Biochemist: The target is a dienelactone hydrolase domain-containing protein from Colwelliaceae.

Target sequence: MNIIFVADIFGVTDEFNHLCRQVSANIEKLLNENHSLDVKYHLIGPYKHGMSKFLCEQAAYQYFIQHVTLAGYVKALEQQVSAISGSKILVGFSAGGSAVWQLCSQSKIDHCSAAFCFYSSQIRHMTQLTPKIPMTLILPSKESHFSVEEMALLLQEKPTVTLDKSEYLHGFMNKLSGNYHPTAYQYYTQNLAELVFELLPKNTTMQINGK

Starting minibinder: MKFFDYSGLNLSPEFRALLQQYIYALDDALQYTTDKDIIRQFGKGYADQFSKDPEQKRIMLEALDAFIKSLDS

Predicted structure:
Amino acid sequence: MNIIFVADIFGVTDEFNHLCRQVSANIEKLLNENHSLDVKYHLIGPYKHGMSKFLCEQAAYQYFIQHVTLAGYVKALEQQVSAISGSKILVGFSAGGSAVWQLCSQSKIDHCSAAFCFYSSQIRHMTQLTPKIPMTLILPSKESHFSVEEMALLLQEKPTVTLDKSEYLHGFMNKLSGNYHPTAYQYYTQNLAELVFELLPKNTTMQINGK
Amino acid sequence: MKFFDYSGLNLSPEFRALLQQYIYALDDALQYTTDKDIIRQFGKGYADQFSKDPEQKRIMLEALDAFIKSLDS
């Protein structure tokens, strides 16, 4: 099983690494030290080789639109995901989640069983798409430049979509964001791990009490 | 996205797709800033990098100006 974390416009930063390690550690606790299932963890970002350090979100977005774009990120994500063999679960953040949405709606990804997207607000431009796999969207409580509620009404009708309307703002899982929320970070690093654990193969997982 | 009407322009399918993505990227900049000078820098950089010829760049910069004006309303 492969868990693939897809970064926001800051890229694969130390903060993103730490987030992914917290989720991974919580999954391993639920496995209860059982080595019968090999779970591999992957980090994908929009930038080639190494980490870009940006002074602020504005600088990161300027670099993103001049060198990558959302379309470029989707293409790079497709190439990297296709190189990973075996079962897959995707977890995307902001622009990374919007890339996951587009990829999983326009392509059938081999052995991809589910995806999770956190505050991926560019999905508002792609509400005509329907994911080919089960997707959970963790929505921000609001956005200043469009109606999250109107987007949710369009998305809730889709058979593969589950909405989690959070009380937190865009970027609440990223320590580099002004909207970082420590309580939400603690909750979702645990809640996401639980949701991923329930999707793991039952005959090779030590699910709670002999599942 | 009604700030720039290009429905009557005879655009290639490839450029029509590029222009739509450009317009979405301008709107997505509002996630990160409301500063019009910064949004102009974003739009100019995008157009410089991805336009294929001066006519494409001209149309993209017209869309940028229209987007900036729409923020005054």

Structural biologist: All structures and outcomes here are computed predictions, and none has been confirmed by experiment.

Biochemist: The first round changes the binder by Y24M, Y32H and G45A. What happens?

Structural biologist: In helix 1, Tyr24 rests on target His125, and Tyr32 on target Ile9, Glu57 and Tyr61. Gly45, in helix 2, grazes target Gln66. Predicted affinity is much lower, so the start remains the current lead. Met24 and His32 keep those partners, and His32 adds a hydrogen bond to Glu57, so the contacts do not readily explain the drop.

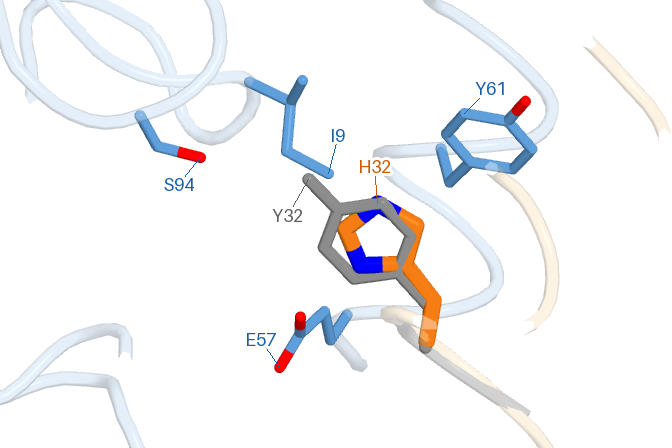
Y32H beside target Ile9, Glu57 and Tyr61, with the old side chain gray, the new one orange and target residues blue. In every panel, a dashed line is a polar contact in that particular model; some don't hold up in repeat predictions, and the text doesn't count them.

Biochemist: What about Q21E, Q31E and Y46F?

Structural biologist: In helix 1, Gln21 has no lasting partner, while Gln31 hydrogen-bonds to target Glu143 and His170. Tyr46, in helix 2, lies against target Ile65 and Thr69. The set is computed to be favorable and becomes the current lead. Glu21 hydrogen-bonds to target Thr69 and the Ala71 backbone, and Phe46 preserves the packing. The new bonds may outweigh placing Glu31, still bonded to His170, near the negative Glu143.

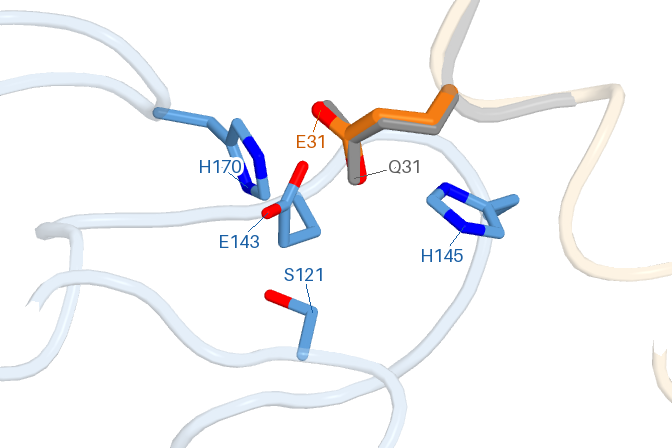
Q31E among target Glu143, His145 and His170.

Biochemist: And L30V, Y32F and I38L on that design?

Structural biologist: Leu30 touches target His145, Tyr32 sits by target Ile9, Glu57 and Tyr61, and Ile38 skims target Gln58. The variant scores far below the current lead. Phe32 leaves Glu57, and binder Glu31 loses target His170. The tyrosine hydroxyl may help position the ring, but that change is not isolated.

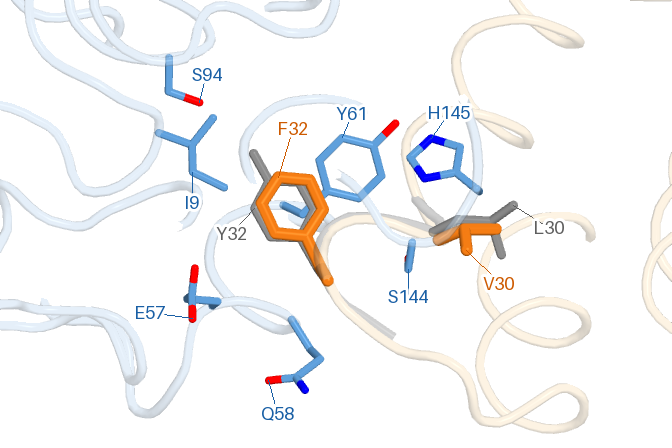
Y32F and L30V with target Ile9, Glu57, Tyr61 and His145.

Biochemist: How do D27N, E31I and F50L fare?

Structural biologist: Asp27 forms a salt bridge with target Arg124, Glu31 meets target His145 and His170, and Phe50 covers target Gln66 and Thr69. The variant is predicted to bind much more weakly. Asn27 offers Arg124 only a neutral hydrogen bond, Ile31 cannot bond to His170, and Leu50 loses steady contact. The missing charge pair plausibly contributes.

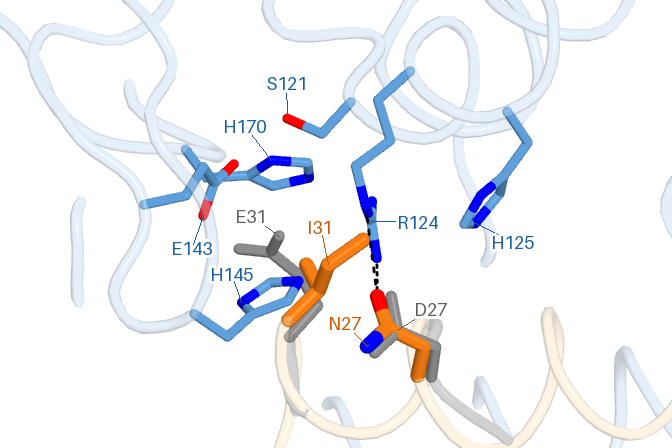
E31I and D27N near target Arg124, His145 and His170.

Biochemist: What do L30I, F42L and Q49M do?

Structural biologist: Leu30 leans on target His145. In helix 2, Phe42 spans target Gln58, Tyr61, Gln62 and Ile65, and Gln49 meets target Gln66. The changes are predicted to destabilize the complex greatly. Ile30 and Met49 keep their partners, but Leu42 reaches only Gln62, suggesting that leucine cannot cover this target helix as the ring does.

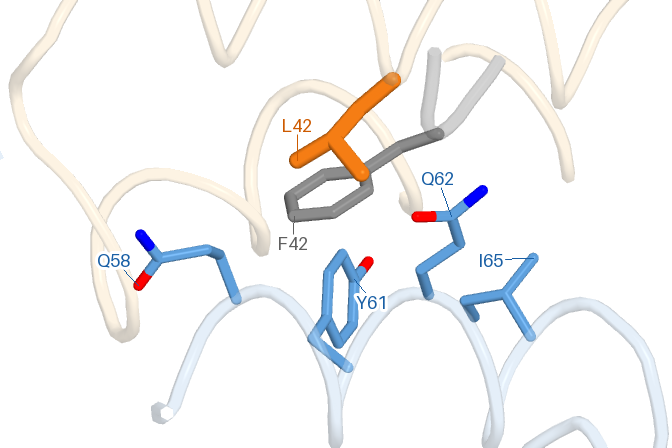
F42L against target Gln58, Tyr61, Gln62 and Ile65.

Biochemist: Next come G8K, A25T and F50H.

Structural biologist: Gly8 lies in a binder loop without a steady partner, Ala25's backbone bonds to target Tyr61, and Phe50 rests on target Gln66 and Thr69. Predicted affinity is higher, and all three changes join the current lead. Thr25 adds packing against target Ile65, and His50 hydrogen-bonds to the target backbone at Ile65 and Gln66. Either could account for the gain, while Lys8 finds no lasting contact.

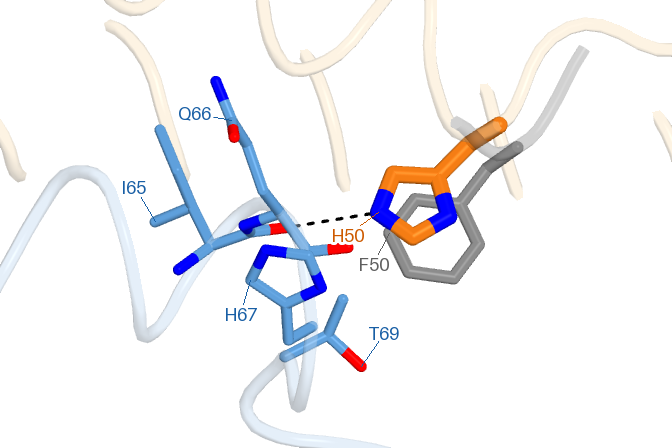
F50H beside target Ile65, Gln66 and Thr69.

Biochemist: From there, what about Y24S, Y32H and F46L?

Structural biologist: Tyr24 contacts target His125, Tyr32 target Ile9, Glu57 and Tyr61, and Phe46 target Ile65. The set is computed to be strongly unfavorable. Ser24 hardly reaches His125, though His32 and Leu46 retain their packing. Lost bulk at 24 may matter, and histidine at 32 is again a suspect.

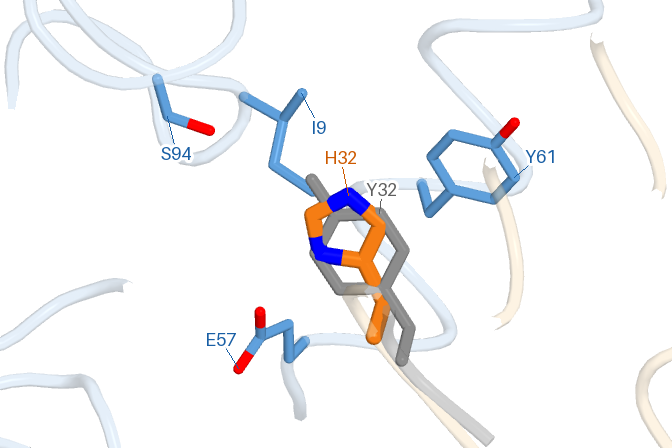
Y32H with target Ile9, Glu57, Tyr61 and Ser94.

Biochemist: And E21I, D27E and E31K?

Structural biologist: Glu21 bonds to target Thr69 and Ala71, Asp27 to target Arg124, and Glu31 to target His170. This scores far below the current lead. No reliable placement emerges, so the new contacts are unknown, although an isoleucine side chain could not make Glu21's hydrogen bonds.

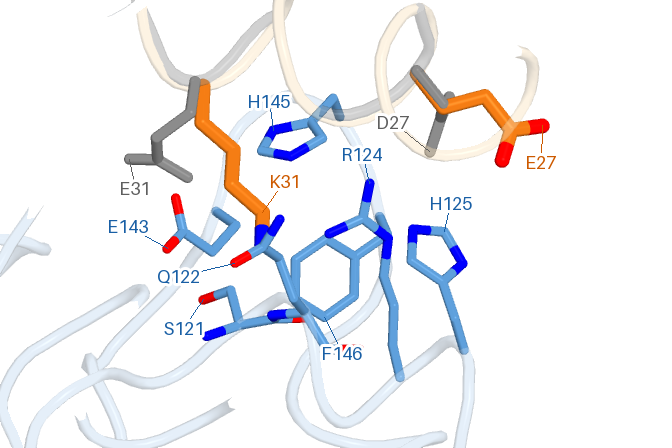
E31K and D27E laid onto the earlier design's pose, near target Arg124, Glu143 and His145.

Biochemist: What follows from E21L, D27N and A29G?

Structural biologist: Glu21 and Asp27 make those same polar links, and Ala29 sits against target Tyr61. Predicted affinity is much lower. Leu21 merely touches target Thr69, Asn27 reduces the salt bridge with target Arg124 to a hydrogen bond, and Gly29 meets Tyr61 through its backbone. Each loss could contribute, and glycine may also loosen the helix.

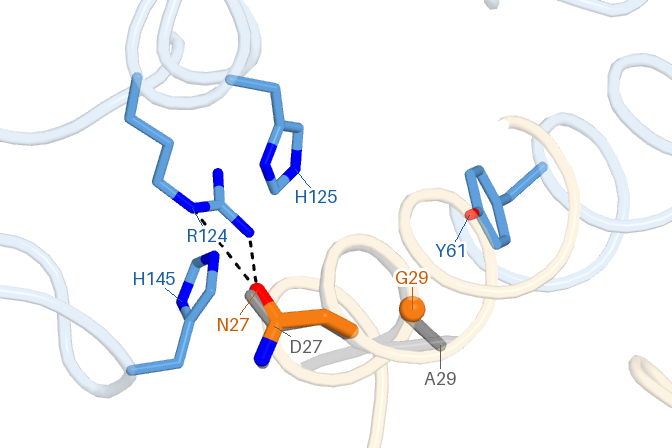
D27N and A29G with target Tyr61 and Arg124.

Biochemist: How about D27W, F42M and F46L?

Structural biologist: Asp27 pairs with target Arg124, while both phenylalanines lie along the target helix bearing Ile65. The variant is predicted to bind more weakly. Trp27 spreads over target Arg124, His125 and His145 and bonds to the His145 backbone, while Met42 loses target Gln58. Tryptophan's broad contact may partly offset the lost salt bridge.

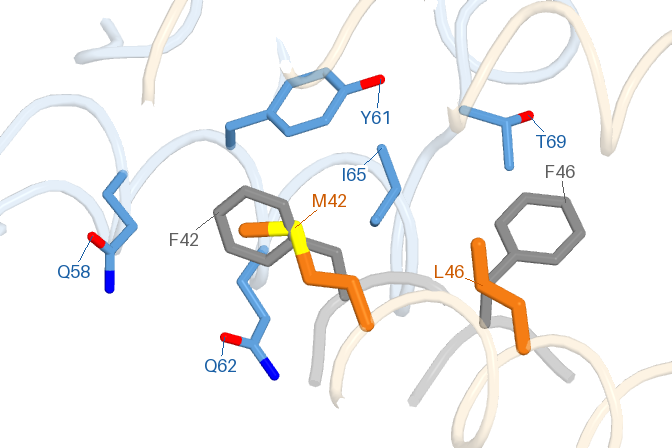
F42M and F46L along target Gln58, Tyr61, Gln62 and Ile65.

Biochemist: What happens with E21R, L30I and G45D?

Structural biologist: Glu21 holds target Thr69 and Ala71, Leu30 touches target His145, and Gly45 brushes target Gln66. The combination is computed to be very unfavorable. Ile30 keeps His145, but neither Arg21 nor Asp45 has a stable partner. Losing Glu21's bonds is one likely cost.

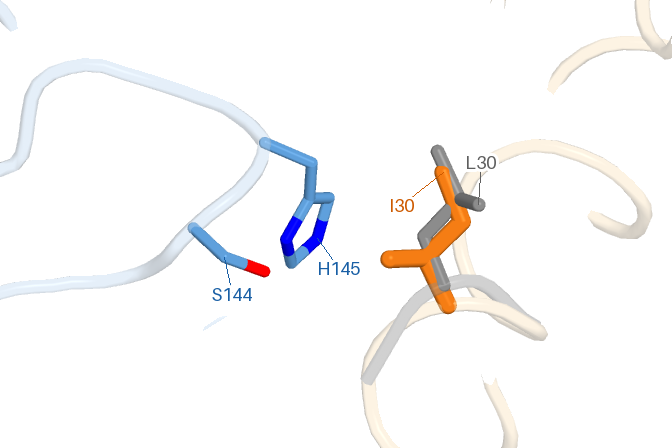
L30I beside target Ser144 and His145.

Biochemist: And E31Q, Y32K and F46Y?

Structural biologist: Glu31 meets target His145 and His170, Tyr32 target Ile9, Glu57 and Tyr61, and Phe46 target Ile65. The result scores far below the current lead, with no dependable arrangement of the complex. Gln31 and Tyr46 both fit the starting interface, so suspicion falls on losing the ring at 32, though the reversions may also cost something.

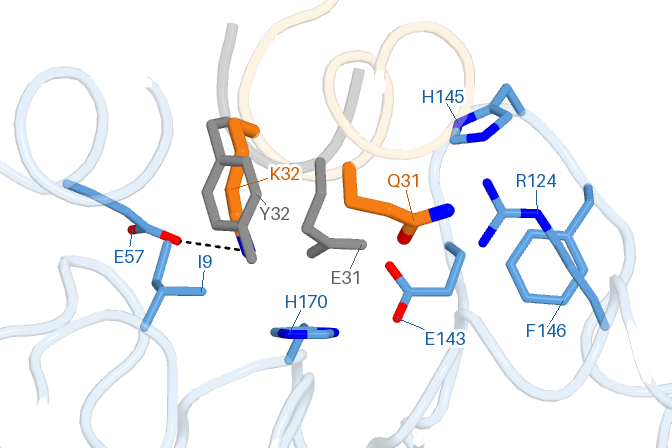
Y32K and E31Q with target Ile9, Glu57, His145 and His170.

Biochemist: What do T25P, D28S and F42L give?

Structural biologist: Thr25 and Phe42 both contact target Tyr61 and Ile65. Asp28 pairs with target Arg124 and hydrogen-bonds to target Gln122 and His125. These changes are predicted to destabilize the complex severely. Ser28 keeps Gln122 but loses Arg124 and His125, Pro25 leaves Ile65, and Leu42 leaves Tyr61. Proline may distort the helix too, so there are several possible causes.

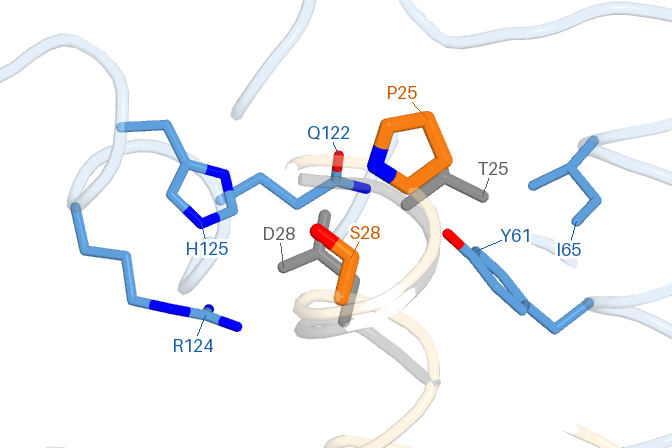
D28S and T25P near target Tyr61, Ile65, Gln122 and Arg124.

Biochemist: How do E31M, G45A and Q49V compare?

Structural biologist: Glu31 sits by target Glu143, His145 and His170, while Gln49 and, faintly, Gly45 touch target Gln66. Predicted affinity is about unchanged, and the current lead stays. Met31 moves to target Gln122, Ala45 meets target Gln62 and Gln66, and Val49 keeps Gln66. Either the histidine contacts are dispensable, or new packing and relief of charge repulsion compensate.

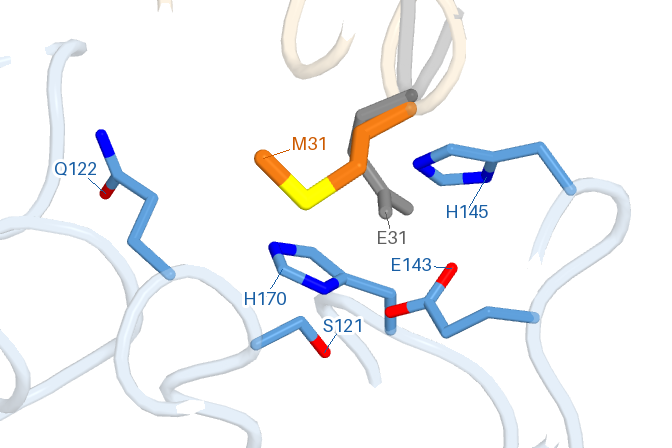
E31M among target Gln122, Glu143, His145 and His170.

Biochemist: What about Y24W, T25V and G45A?

Structural biologist: Tyr24 lies on target His125, Thr25 meets target Tyr61 and Ile65, and Gly45 borders target Gln66. The variant scores about level with the current lead and is not kept. Trp24 and Val25 preserve those contacts, suggesting that the threonine hydroxyl is unnecessary. Ala45 adds packing, while binder Glu21 loses its bond to target Ala71.

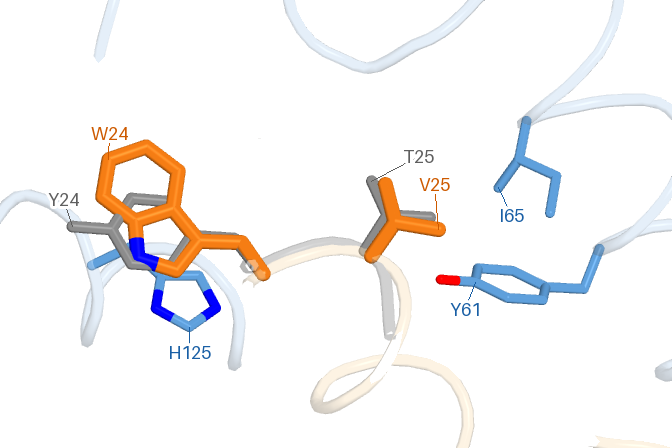
T25V and Y24W with target Tyr61, Ile65 and His125.

Biochemist: And E31K, Y32Q and I38F?

Structural biologist: Glu31 bonds to target His170, Tyr32 rests on target Ile9, Glu57 and Tyr61, and Ile38 touches target Gln58. This design is predicted to bind far more weakly. Lys31 forms a salt bridge with Glu57, and Gln32 hydrogen-bonds to it, but Gln32 misses Ile9 and Phe38 has no steady partner. The added polar links apparently cannot replace the lost packing.

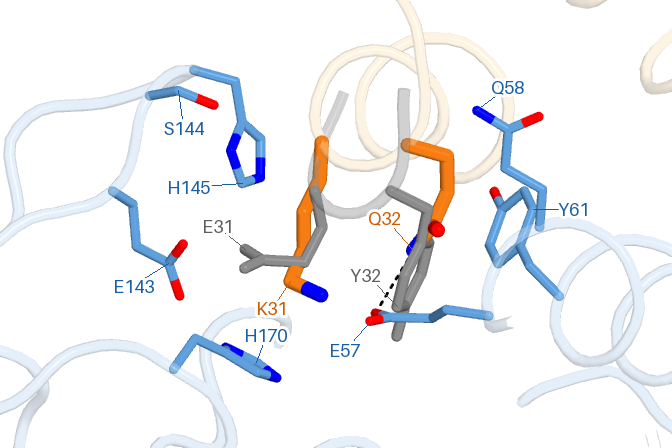
E31K and Y32Q near target Glu57, Tyr61, His145 and His170.

Biochemist: What is the effect of D27R, D28H and A29D?

Structural biologist: Both aspartates pair with target Arg124, and Ala29 abuts target Tyr61. The set is computed to be highly unfavorable, and no trustworthy binding geometry appears. Removing both acids, putting arginine opposite arginine and pressing a charge against Tyr61 could all be responsible.

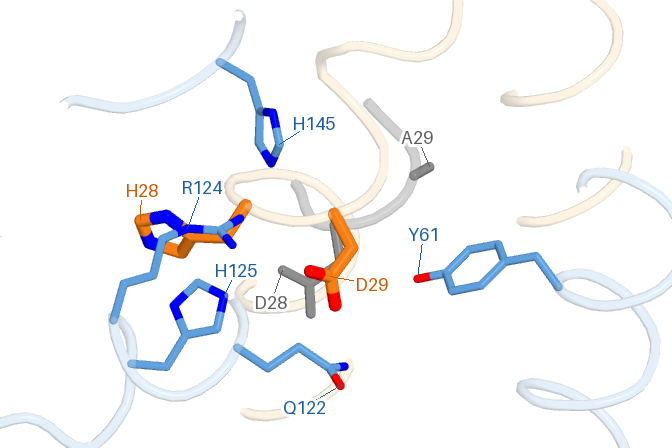
D28H and A29D laid onto the earlier design's pose, near target Tyr61, Gln122 and Arg124.

Biochemist: How about D28Y, T33P and F46I?

Structural biologist: Asp28 links target Gln122, Arg124 and His125, loop residue Thr33 just reaches target Gln58, and Phe46 covers target Ile65. Predicted affinity is far lower. The placement is too uncertain to read contacts from, but a bulky, neutral tyrosine probably cannot reproduce Asp28's polar network.

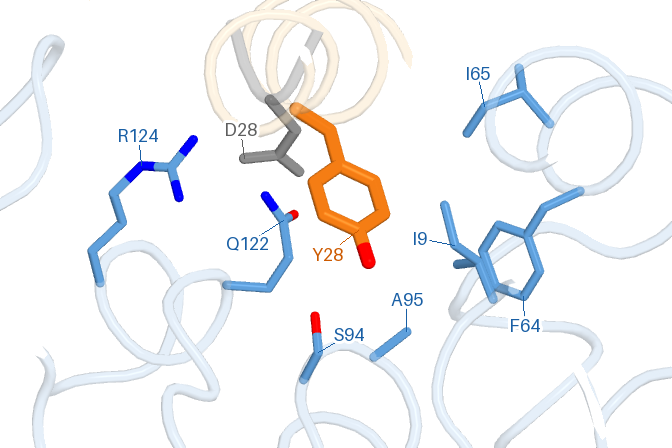
D28Y with target Ile9, Ile65, Gln122 and Arg124.

Biochemist: Which design comes out best overall?

Structural biologist: The one carrying Q21E, Q31E and Y46F together with G8K, A25T and F50H. It is predicted to bind much more tightly than the start, with a confidently modelled interface.

Final sequence: MKFFDYSKLNLSPEFRALLQEYIYTLDDALEYTTDKDIIRQFGKGFADQHSKDPEQKRIMLEALDAFIKSLDS

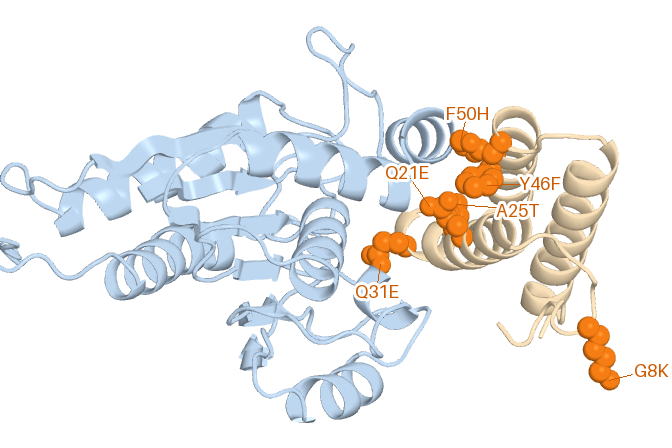
The whole final complex, with the target pale blue, the binder pale orange and side chains that differ from the start as orange spheres.

Biochemist: So what does this target want from a binder?

Structural biologist: The changes come in groups, so individual preferences are inferences. On helix 1, the predictions favor acids: Asp27 and Asp28 facing target Arg124, and Glu21 reaching target Thr69 and Ala71. They also favor Tyr32 against target Ile9 and Tyr61, an aromatic residue at 24 on target His125, threonine or valine at 25, and keeping Ala29 and Leu30. Position 31 accommodates glutamate or, in one combination, methionine.

On helix 2, they favor Phe42 and Phe46 along the target helix around Ile65, with His50 bonding to its backbone. They disfavor combinations that remove the acids at 21, 27 or 28, replace Tyr32, trade those phenylalanines for aliphatic side chains, put lysine at 31, or introduce proline or glycine into helix 1.